# Replacements in an antibody Fv modelled against an XRE family regulator

The target was an XRE family transcriptional regulator from Betaproteobacteria, or possibly one domain of it.

Target sequence: MKTRVIDGIEIEESSGNVYADLGMPDAEEMLVKCHLAMKIEEIIKSRRWTQQQAAEVLGMPQPKLSKMLRGQFRGISQAKMLECLNLLGRDVQIVVGPARRTRARAAGRLDVVFA

Starting heavy (HC) and light (LC) chain variable domains, each numbered sequentially: VH: QVQLQQSDAELVKPGASVKISCKASGYTYTFSRIHWVKQKPEQGLEWIGYITIQTGTTKYNEKFKGKATLTADKSSSTAYMQLNSLTSEDSAVYFCKMGQDGYWGQGTTLTVSS VL: DIVMTQSQKFMSTSLGNRVSVTCKASQNKPILIAWFQQKPGQSPKTLIYSDTKRFSGVPDRFTGSGSGTDFTLTINNVQSEDLAEYFCQQSFRGVATFGGGTKLEIK

Predicted complex (target, then binder):
């Protein structure tokens, strides 16, 4: 556990985000897309569809789907990935949680939760 | 809890237009499609199209292109269907349905009569 | 367009029996199937979505099955409240189509 002293206060540095640990500038966005892509792939596998069949369901070229599932999704909007989940038969809810009283974090977090 | 509340029944004259609303209630924001379905007695269910409220993206059954226009108001979570150039063939119950979770509105009866 | 055919327009059964409502797709595409129940004067209610998943509050005596072009809603231990019309629906690339419906009567 790393700690730092800022303004006389000891602050714990901890990250549950691999993209932040790698120093990427858009780490929170990338983590959300990663979780969405993982779920999209999970659903495709659970239906025993080939990537070609899944691409047909999603209305996208199979090479684009393959890139997305391999983590090459920076150019794919979150809205497009949510649309993919809808086409795969999943509804999506956005839930705003209660205010947080954390001393180590200035902002809330964005979580992806699958039922 | 998502609920879909549709506007009241309409009685209109041939040649007129009508706009039916479907309001999603609750404070949970849903990224889902609102589908519209027509039902005439003895003819079953016909899919008209959908709109994604958040993006305004639409898709139509070819049969209803030119007849139906789907719009949405994001701020009120309300989808609208406008039906144009009404004839007696448009007399039916119209339902909205939310996405894959399958919540249905209560239906709006449209009667087109001279 | 993918046409959904419910060849049985009417079915009759007795309480406690098992019935199967069938639906056939005109094309073998990776479609998603839903099943709806509708009683006279009411909105349809979702029974099954995504082929086999029961909607919230639907008894486990309703099951969806099938693959390819042939799909089935099975109602075990038929109850008096199951008197209704049943529709299948397919979804593919955002386009949906309904079957013609099957009316279930209980003698």
């Amino acid at each position: 556990m790393k700690t730092r002293v800022i303004d006389g206060i000891e602050i714990e540095e901890s990250s549950g985000n691999v993209y932040a640990d790698l120093g990427m500038p858009d780490a929170e966005e990338m983590l959300v897309k990663c979780h969405l892509a993982m779920k999209i792939e999970e659903i495709i596998k659970s239906r025993r569809w080939t990537q070609q069949q899944a691409a047909e369901v999603l209305g996208m070229p199979q090479p684009k789907l393959s890139k997305m599932l391999r983590g090459q999704f920076r150019g794919i909007s979150q809205a497009k990935m949510l649309e993919c989940l809808n086409l795969l038969g999943r509804d999506v809810q956005i839930v705003v949680g209660p205010a947080r009283r954390t001393r180590a974090r200035a902002a809330g977090r964005l979580d992806v939760v699958f039922a | 809890q998502v609920q879909l509340q549709q506007s009241d029944a309409e009685l209109v004259k041939p040649g007129a237009s009508v706009k039916i609303s479907c309001k999603a209630s609750g404070y949970t924001y849903t990224f889902s499609r609102i589908h519209w379905v027509k039902q005439k007695p003895e003819q079953g269910l016909e899919w008209i199209g959908y709109i994604t409220i958040q993006t305004g993206t639409t898709k139509y059954n070819e049969k209803f292109k030119g007849k139906a226009t789907l719009t949405a108001d994001k701020s009120s979570s309300t989808a609208y269907m406008q039906l144009n150039s009404l004839t007696s063939e448009d007399s039916a119950v119209y339902f909205c349905k939310m996405g894959q979770d399958g919540y249905w509105g209560q239906g709006t009866t449209l009667t087109v009569s001279s | 367009d993918i046409v959904m055919t419910q060849s049985q327009k009417f079915m009759s059964t007795s309480l406690g029996n098992r019935v199967s409502v069938t639906c056939k797709a005109s094309q073998n595409k990776p479609i998603l199937i839903a099943w709806f129940q509708q009683k006279p004067g009411q909105s349809p209610k979702t029974l099954i979505y995504s082929d086999t998943k029961r909607f919230s509050g639907v008894p486990d005596r309703f099951t969806g099955s099938g693959s390819g072009t042939d799909f089935t809603l099975t109602i075990n231990n038929v109850q008096s409240e199951d008197l209704a019309e049943y529709f299948c629906q397919q979804s593919f690339r955002g386009v949906a189509t309904f079957g013609g419906g099957t009316k279930l009567e209980i003698k």

All structures and binding effects described here came from computation rather than measurement.

## LC K29Y

The first step replaced LC K29, which formed a salt bridge with target E56, with tyrosine. This was predicted to be harmful, so the starting design remained the current lead. Tyrosine found no stable partner, and LC L32 lost contact with target L88. Removing the positive charge opposite E56 was the likely cost.

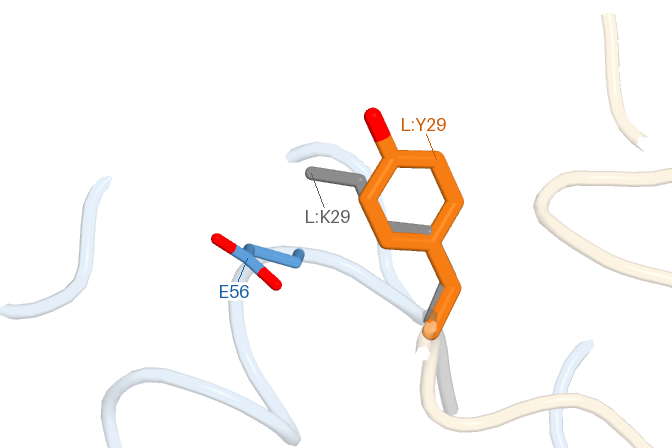
LC K29Y near target E56, with the old side chain in gray, the new one in orange and target residues in blue. Only one of the repeated predictions is pictured each time, with dashes for its possible hydrogen bonds; the description keeps to bonds found in a majority of the models.

## LC F92V

LC F92, which lay against target E56 and V57, was changed to valine. The replacement was expected to hurt badly and was dropped. The complex could not be modelled with confidence, but valine was plausibly too short to cover this helical surface.

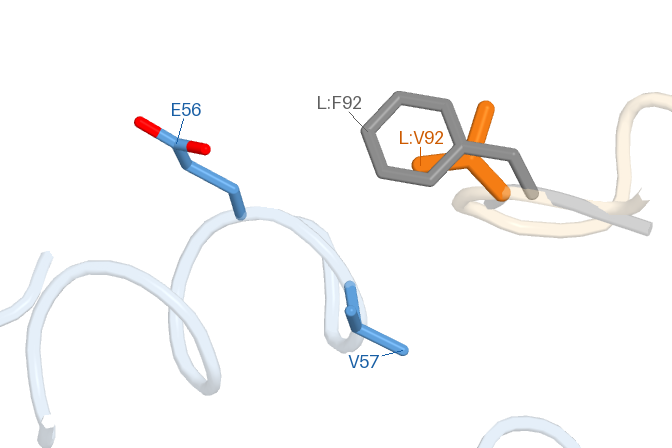
LC F92V beside target E56 and V57.

## HC F31L and LC F92W

Leucine replaced HC F31, which touched target A79, L82 and E83, while tryptophan replaced LC F92 over target E56 and V57. The pair was predicted to be very harmful and was discarded. No reliable binding geometry emerged, and neither replacement could be blamed individually.

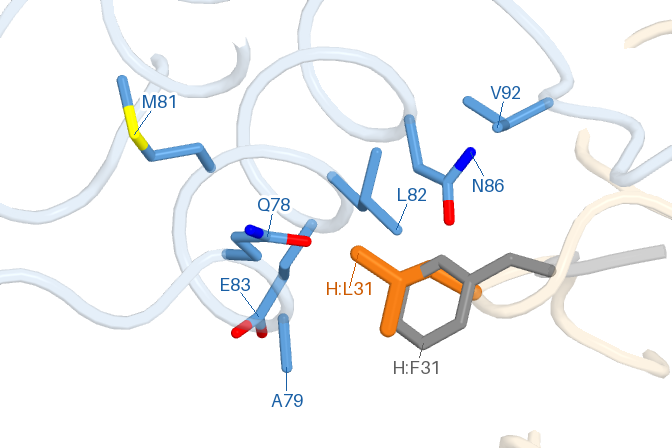
HC F31L near target A79, L82 and E83, with the variant superimposed on the earlier design's pose.

## HC F31R and LC S50P

HC F31, on the same helical patch, became arginine, and LC S50, which grazed target R47 and G89, became proline. Together they were expected to hurt, and the current lead stood. Arginine retained only L82, proline brushed R47, and LC Y49 gained contact with target G89. Reduced coverage of the helix may have mattered, although proline could also have constrained its loop.

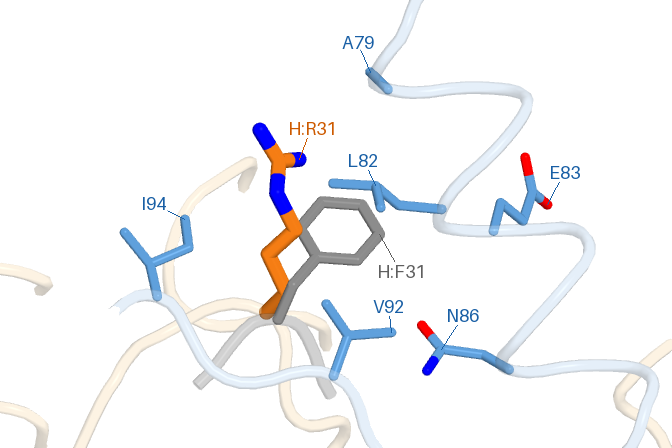
HC F31R beside target A79, L82 and E83.

## LC P30N

Asparagine was substituted for LC P30, which rested on target W49 and V57. It was predicted to be severely harmful and was not kept. The variant's placement was uncertain, but a flexible polar residue probably suited this hydrophobic patch less well than a rigid, nonpolar ring.

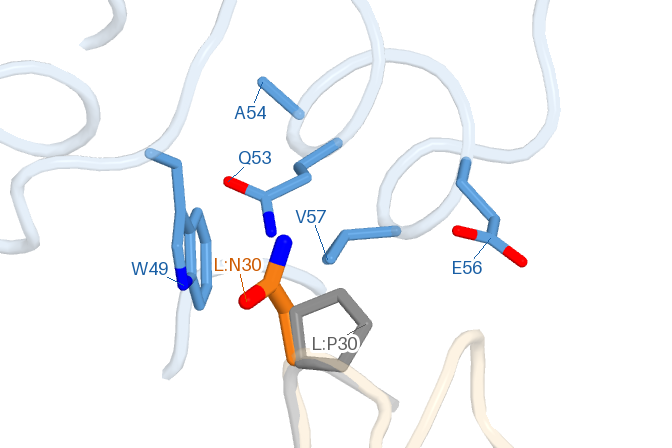
LC P30N near target W49 and V57, with the variant overlaid on the earlier design's pose.

## LC D51S

LC D51, in marginal contact with target R47, was replaced by serine. This step was expected to hurt, leaving the current lead unchanged. There was no trustworthy model to inspect, though the acid may have attracted R47 even without close contact.

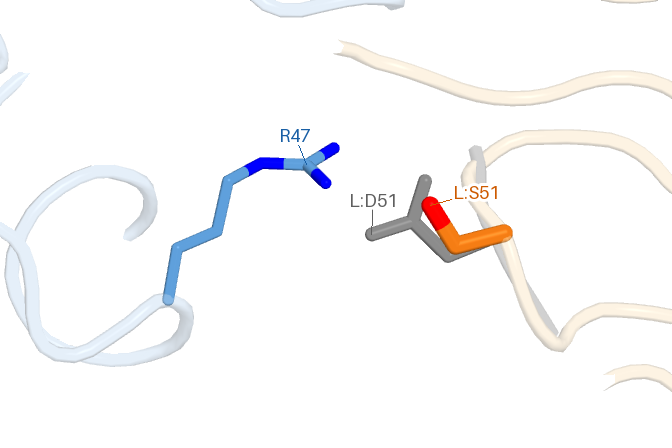
LC D51S near target R47.

## LC S50D

Aspartate replaced LC S50, at the edge of target R47 and G89. The replacement was predicted to be helpful, and the variant became the current lead. LC D50 formed a salt bridge with R47, while HC F31 lost contact with target A79. Converting a glancing contact into a charge pair probably explained the gain.

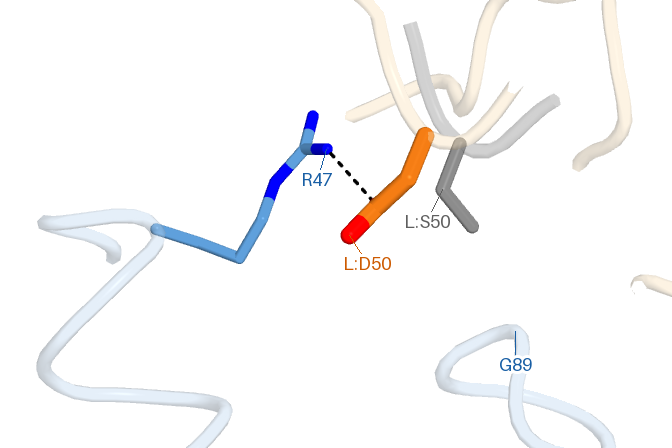
LC S50D beside target R47 and G89.

## HC R33Q

HC R33, which leaned on target L87 in the current lead, was changed to glutamine. This was expected to help and was carried forward. Glutamine settled against target N86, as did HC F31, which gave up side-chain packing on target V92. HC D101 also no longer sat close to the like charge of target D91. A shorter, neutral side chain may have allowed the loops to seat more comfortably.

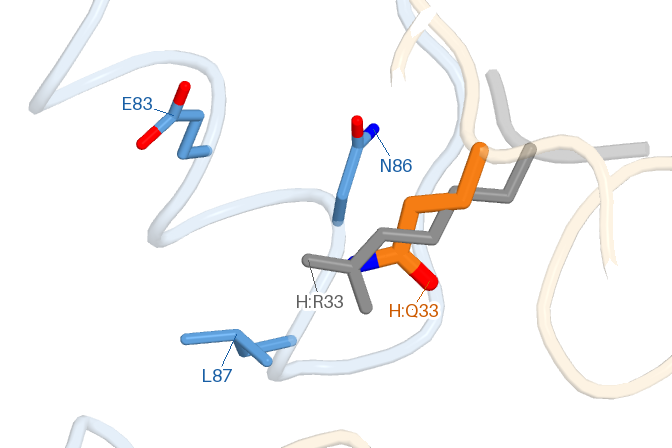
HC R33Q among target E83, N86 and L87.

## HC F31N

HC F31 now touched target A79, L82, E83 and N86, and its backbone hydrogen-bonded to N86 and the backbone of target V92. Replacing it with asparagine was predicted to be harmful, so phenylalanine stayed. Asparagine preserved the backbone bonds and added a hydrogen bond to N86, but packed only against L82, and LC L32 lost contact with target R47. The extra polar bond apparently did not compensate for the ring's broad surface.

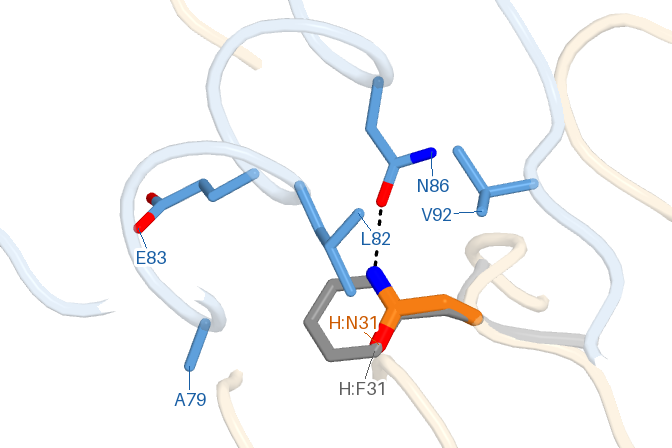
HC F31N beside target L82, E83, N86 and V92.

## HC F31M

Methionine was next substituted for HC F31, the ring spanning target A79, L82, E83 and N86. It was expected to hurt and was set aside. Methionine lay against target L82 and V92 and kept the backbone pairing with V92, but lost the bond to N86. HC T30 and S32 gained hydrogen bonds to the V92 backbone, and HC Q100 met target G89. Hydrophobicity alone therefore seemed insufficient, with the ring's shape probably also important.

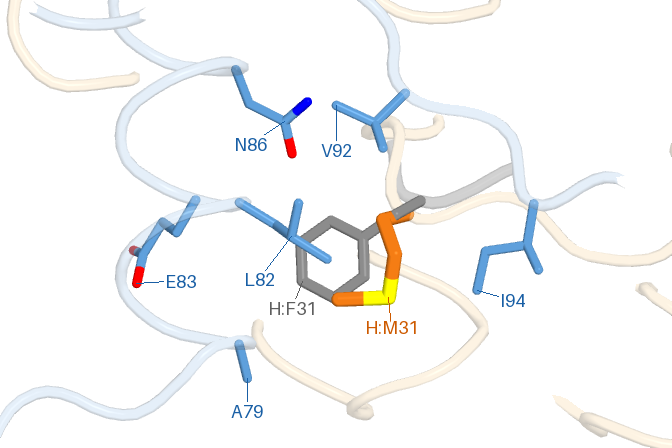
HC F31M near target L82, N86 and V92.

## HC T52I and HC D101G

Isoleucine replaced HC T52, which had no persistent target contact, and glycine replaced HC D101, which skimmed target G89. The combination was predicted to be helpful, and both replacements entered the current lead. HC I52 and T57 now lay against target E83, HC Q100 hydrogen-bonded to the backbone of target N86, and glycine made no lasting contact. Added packing on E83 or removal of an acid from the region of target D91 could have contributed, but the two were not separated.

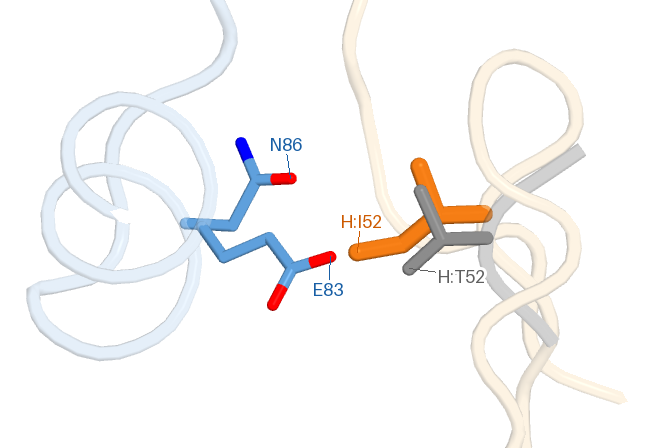
HC T52I beside target E83 and N86.

## HC S32A

HC S32, which touched and hydrogen-bonded to target D91, became alanine. The change was predicted to be harmless but offered no clear gain, so serine was retained. Alanine lost the hydrogen bond yet still rested on D91, suggesting that the hydroxyl was dispensable.

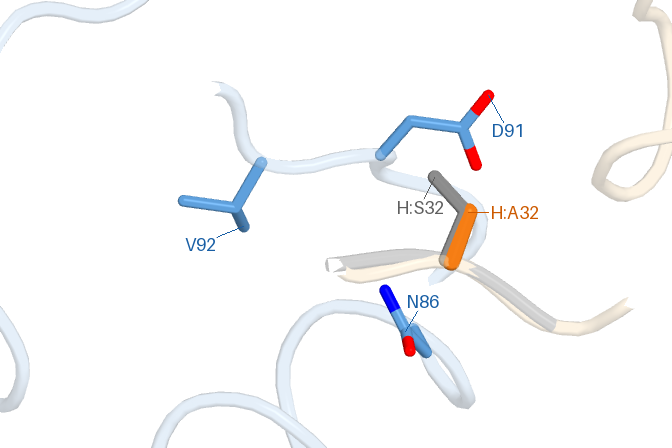
HC S32A near target N86, D91 and V92.

## HC S32E

The same serine, HC S32 against target D91, was then changed to glutamate. This was expected to hurt greatly and was rejected. Glutamate pressed its negative charge close to D91. Contacts between HC F31 and target N86 loosened, and HC T55 lost its hydrogen bond to target E83, although HC Q100 gained contacts with target G89 and D91. Since alanine was tolerated, repulsion and added bulk were likelier causes than loss of the hydroxyl.

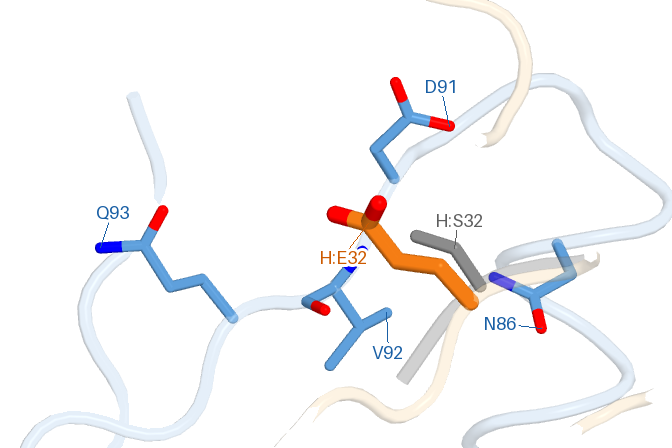
HC S32E near target D91, V92 and Q93.

## HC F31V and LC K29L

Valine replaced HC F31, then lying across target L82, E83 and N86, and leucine replaced LC K29, the salt-bridge partner of target E56. The pair was predicted to be strongly harmful, and neither was kept. Valine maintained the backbone hydrogen bonds but packed only on L82, while leucine had no regular partner. Both losses echoed earlier single replacements, so both may have contributed.

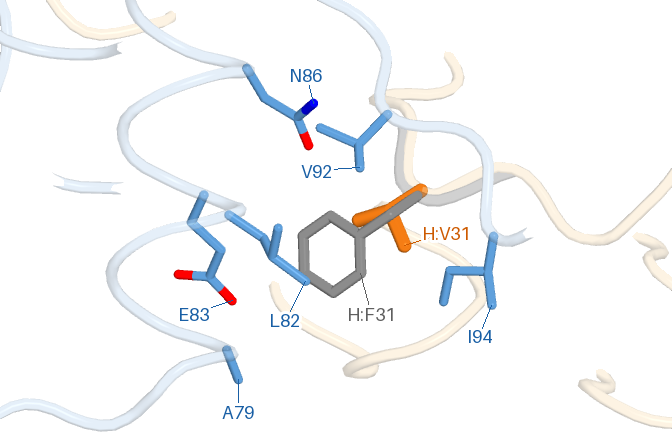
HC F31V beside target L82, E83 and N86.

## HC F31L and LC L32T

HC F31, over target L82, E83 and N86, became leucine, and LC L32, against target R47, W49 and L88, became threonine. This step was expected to hurt considerably, and the current lead was retained. Leucine left the helix for target V92 and I94, and HC I52, T55 and T57 all lost their contacts with E83. Threonine hydrogen-bonded to R47, as did HC S32 to the V92 backbone, but W49 and L88 were no longer touched by LC position 32. Lost packing on either chain could have been responsible.

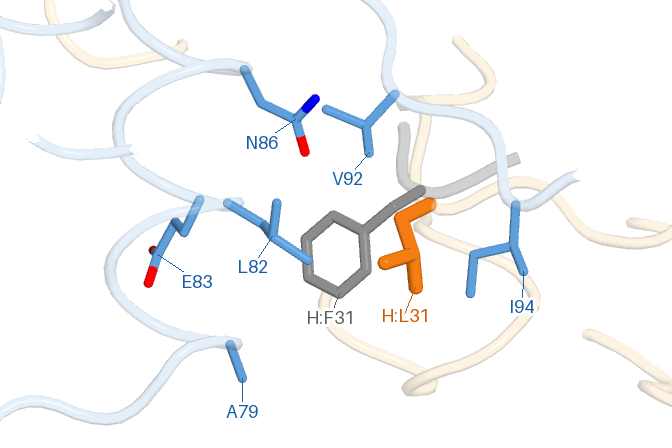
HC F31L near target L82, E83, V92 and I94.

## HC F31G and HC M98Y

Glycine replaced HC F31, which covered target L82, E83 and N86, and tyrosine replaced HC M98, which only brushed target D91. Their joint effect was predicted to be very harmful, and both were discarded. Glycine scarcely reached N86. Tyrosine hydrogen-bonded to the target V92 backbone and HC Q100 to D91, but hydrogen bonds from HC Y29, S32 and T55 to target I94, D91 and E83, respectively, disappeared. The missing ring, the bulkier tyrosine or both may have displaced the loops.

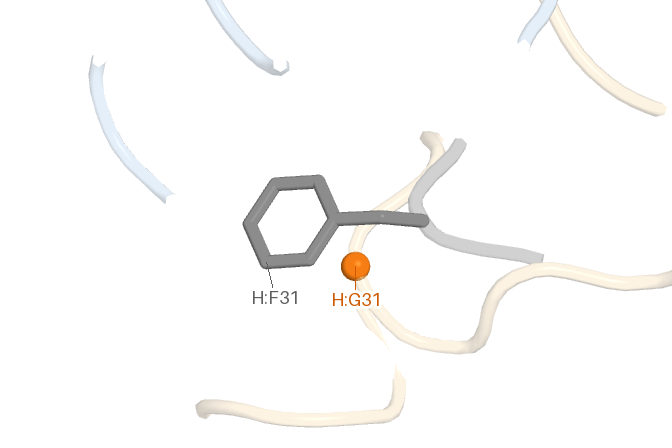
HC F31G with the old binder laid onto the new pose, where no target residue was close enough to draw.

## The resulting design

The best design overall carried LC S50D with HC R33Q, T52I and D101G. It was predicted to bind far better than the starting design, and its interface was modelled with confidence.

Final sequences: VH: QVQLQQSDAELVKPGASVKISCKASGYTYTFSQIHWVKQKPEQGLEWIGYIIIQTGTTKYNEKFKGKATLTADKSSSTAYMQLNSLTSEDSAVYFCKMGQGGYWGQGTTLTVSS VL: DIVMTQSQKFMSTSLGNRVSVTCKASQNKPILIAWFQQKPGQSPKTLIYDDTKRFSGVPDRFTGSGSGTDFTLTINNVQSEDLAEYFCQQSFRGVATFGGGTKLEIK

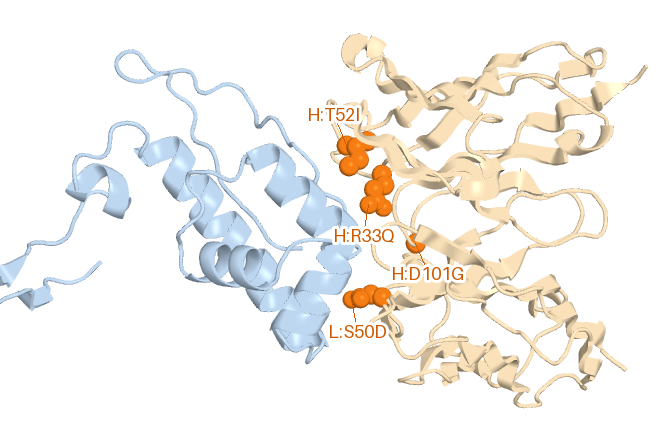
The whole final complex, with the target in pale blue, the binder in pale orange and side chains differing from the start as orange spheres.

## What the predictions favored against this target

On the heavy chain, the predictions favored phenylalanine at position 31 across target L82, E83 and N86, with the backbones of HC F31 and Y29 pairing with target V92 and I94. Glutamine was preferred to arginine at HC 33, and HC 32 suited a small, neutral residue beside target D91. HC I52, T55 and T57 surrounded target E83 with packing and hydrogen bonds, although I52 was only assessed together with G101.

On the light chain, the predictions favored lysine at position 29 opposite target E56 and aspartates at 50 and 51 facing target R47, with LC D50 also reaching target R90. LC P30 and F92 supplied ring-shaped, nonpolar cover for the target surface around W49, E56 and V57. LC L32 added contact with target W49 and L88, but was never varied alone.

The changes to avoid, according to these predictions, were placing an acid against target D91, removing the charged partners of target E56 or R47, and exchanging the well-fitted rings for smaller, more flexible or polar side chains, even where a new hydrogen bond resulted.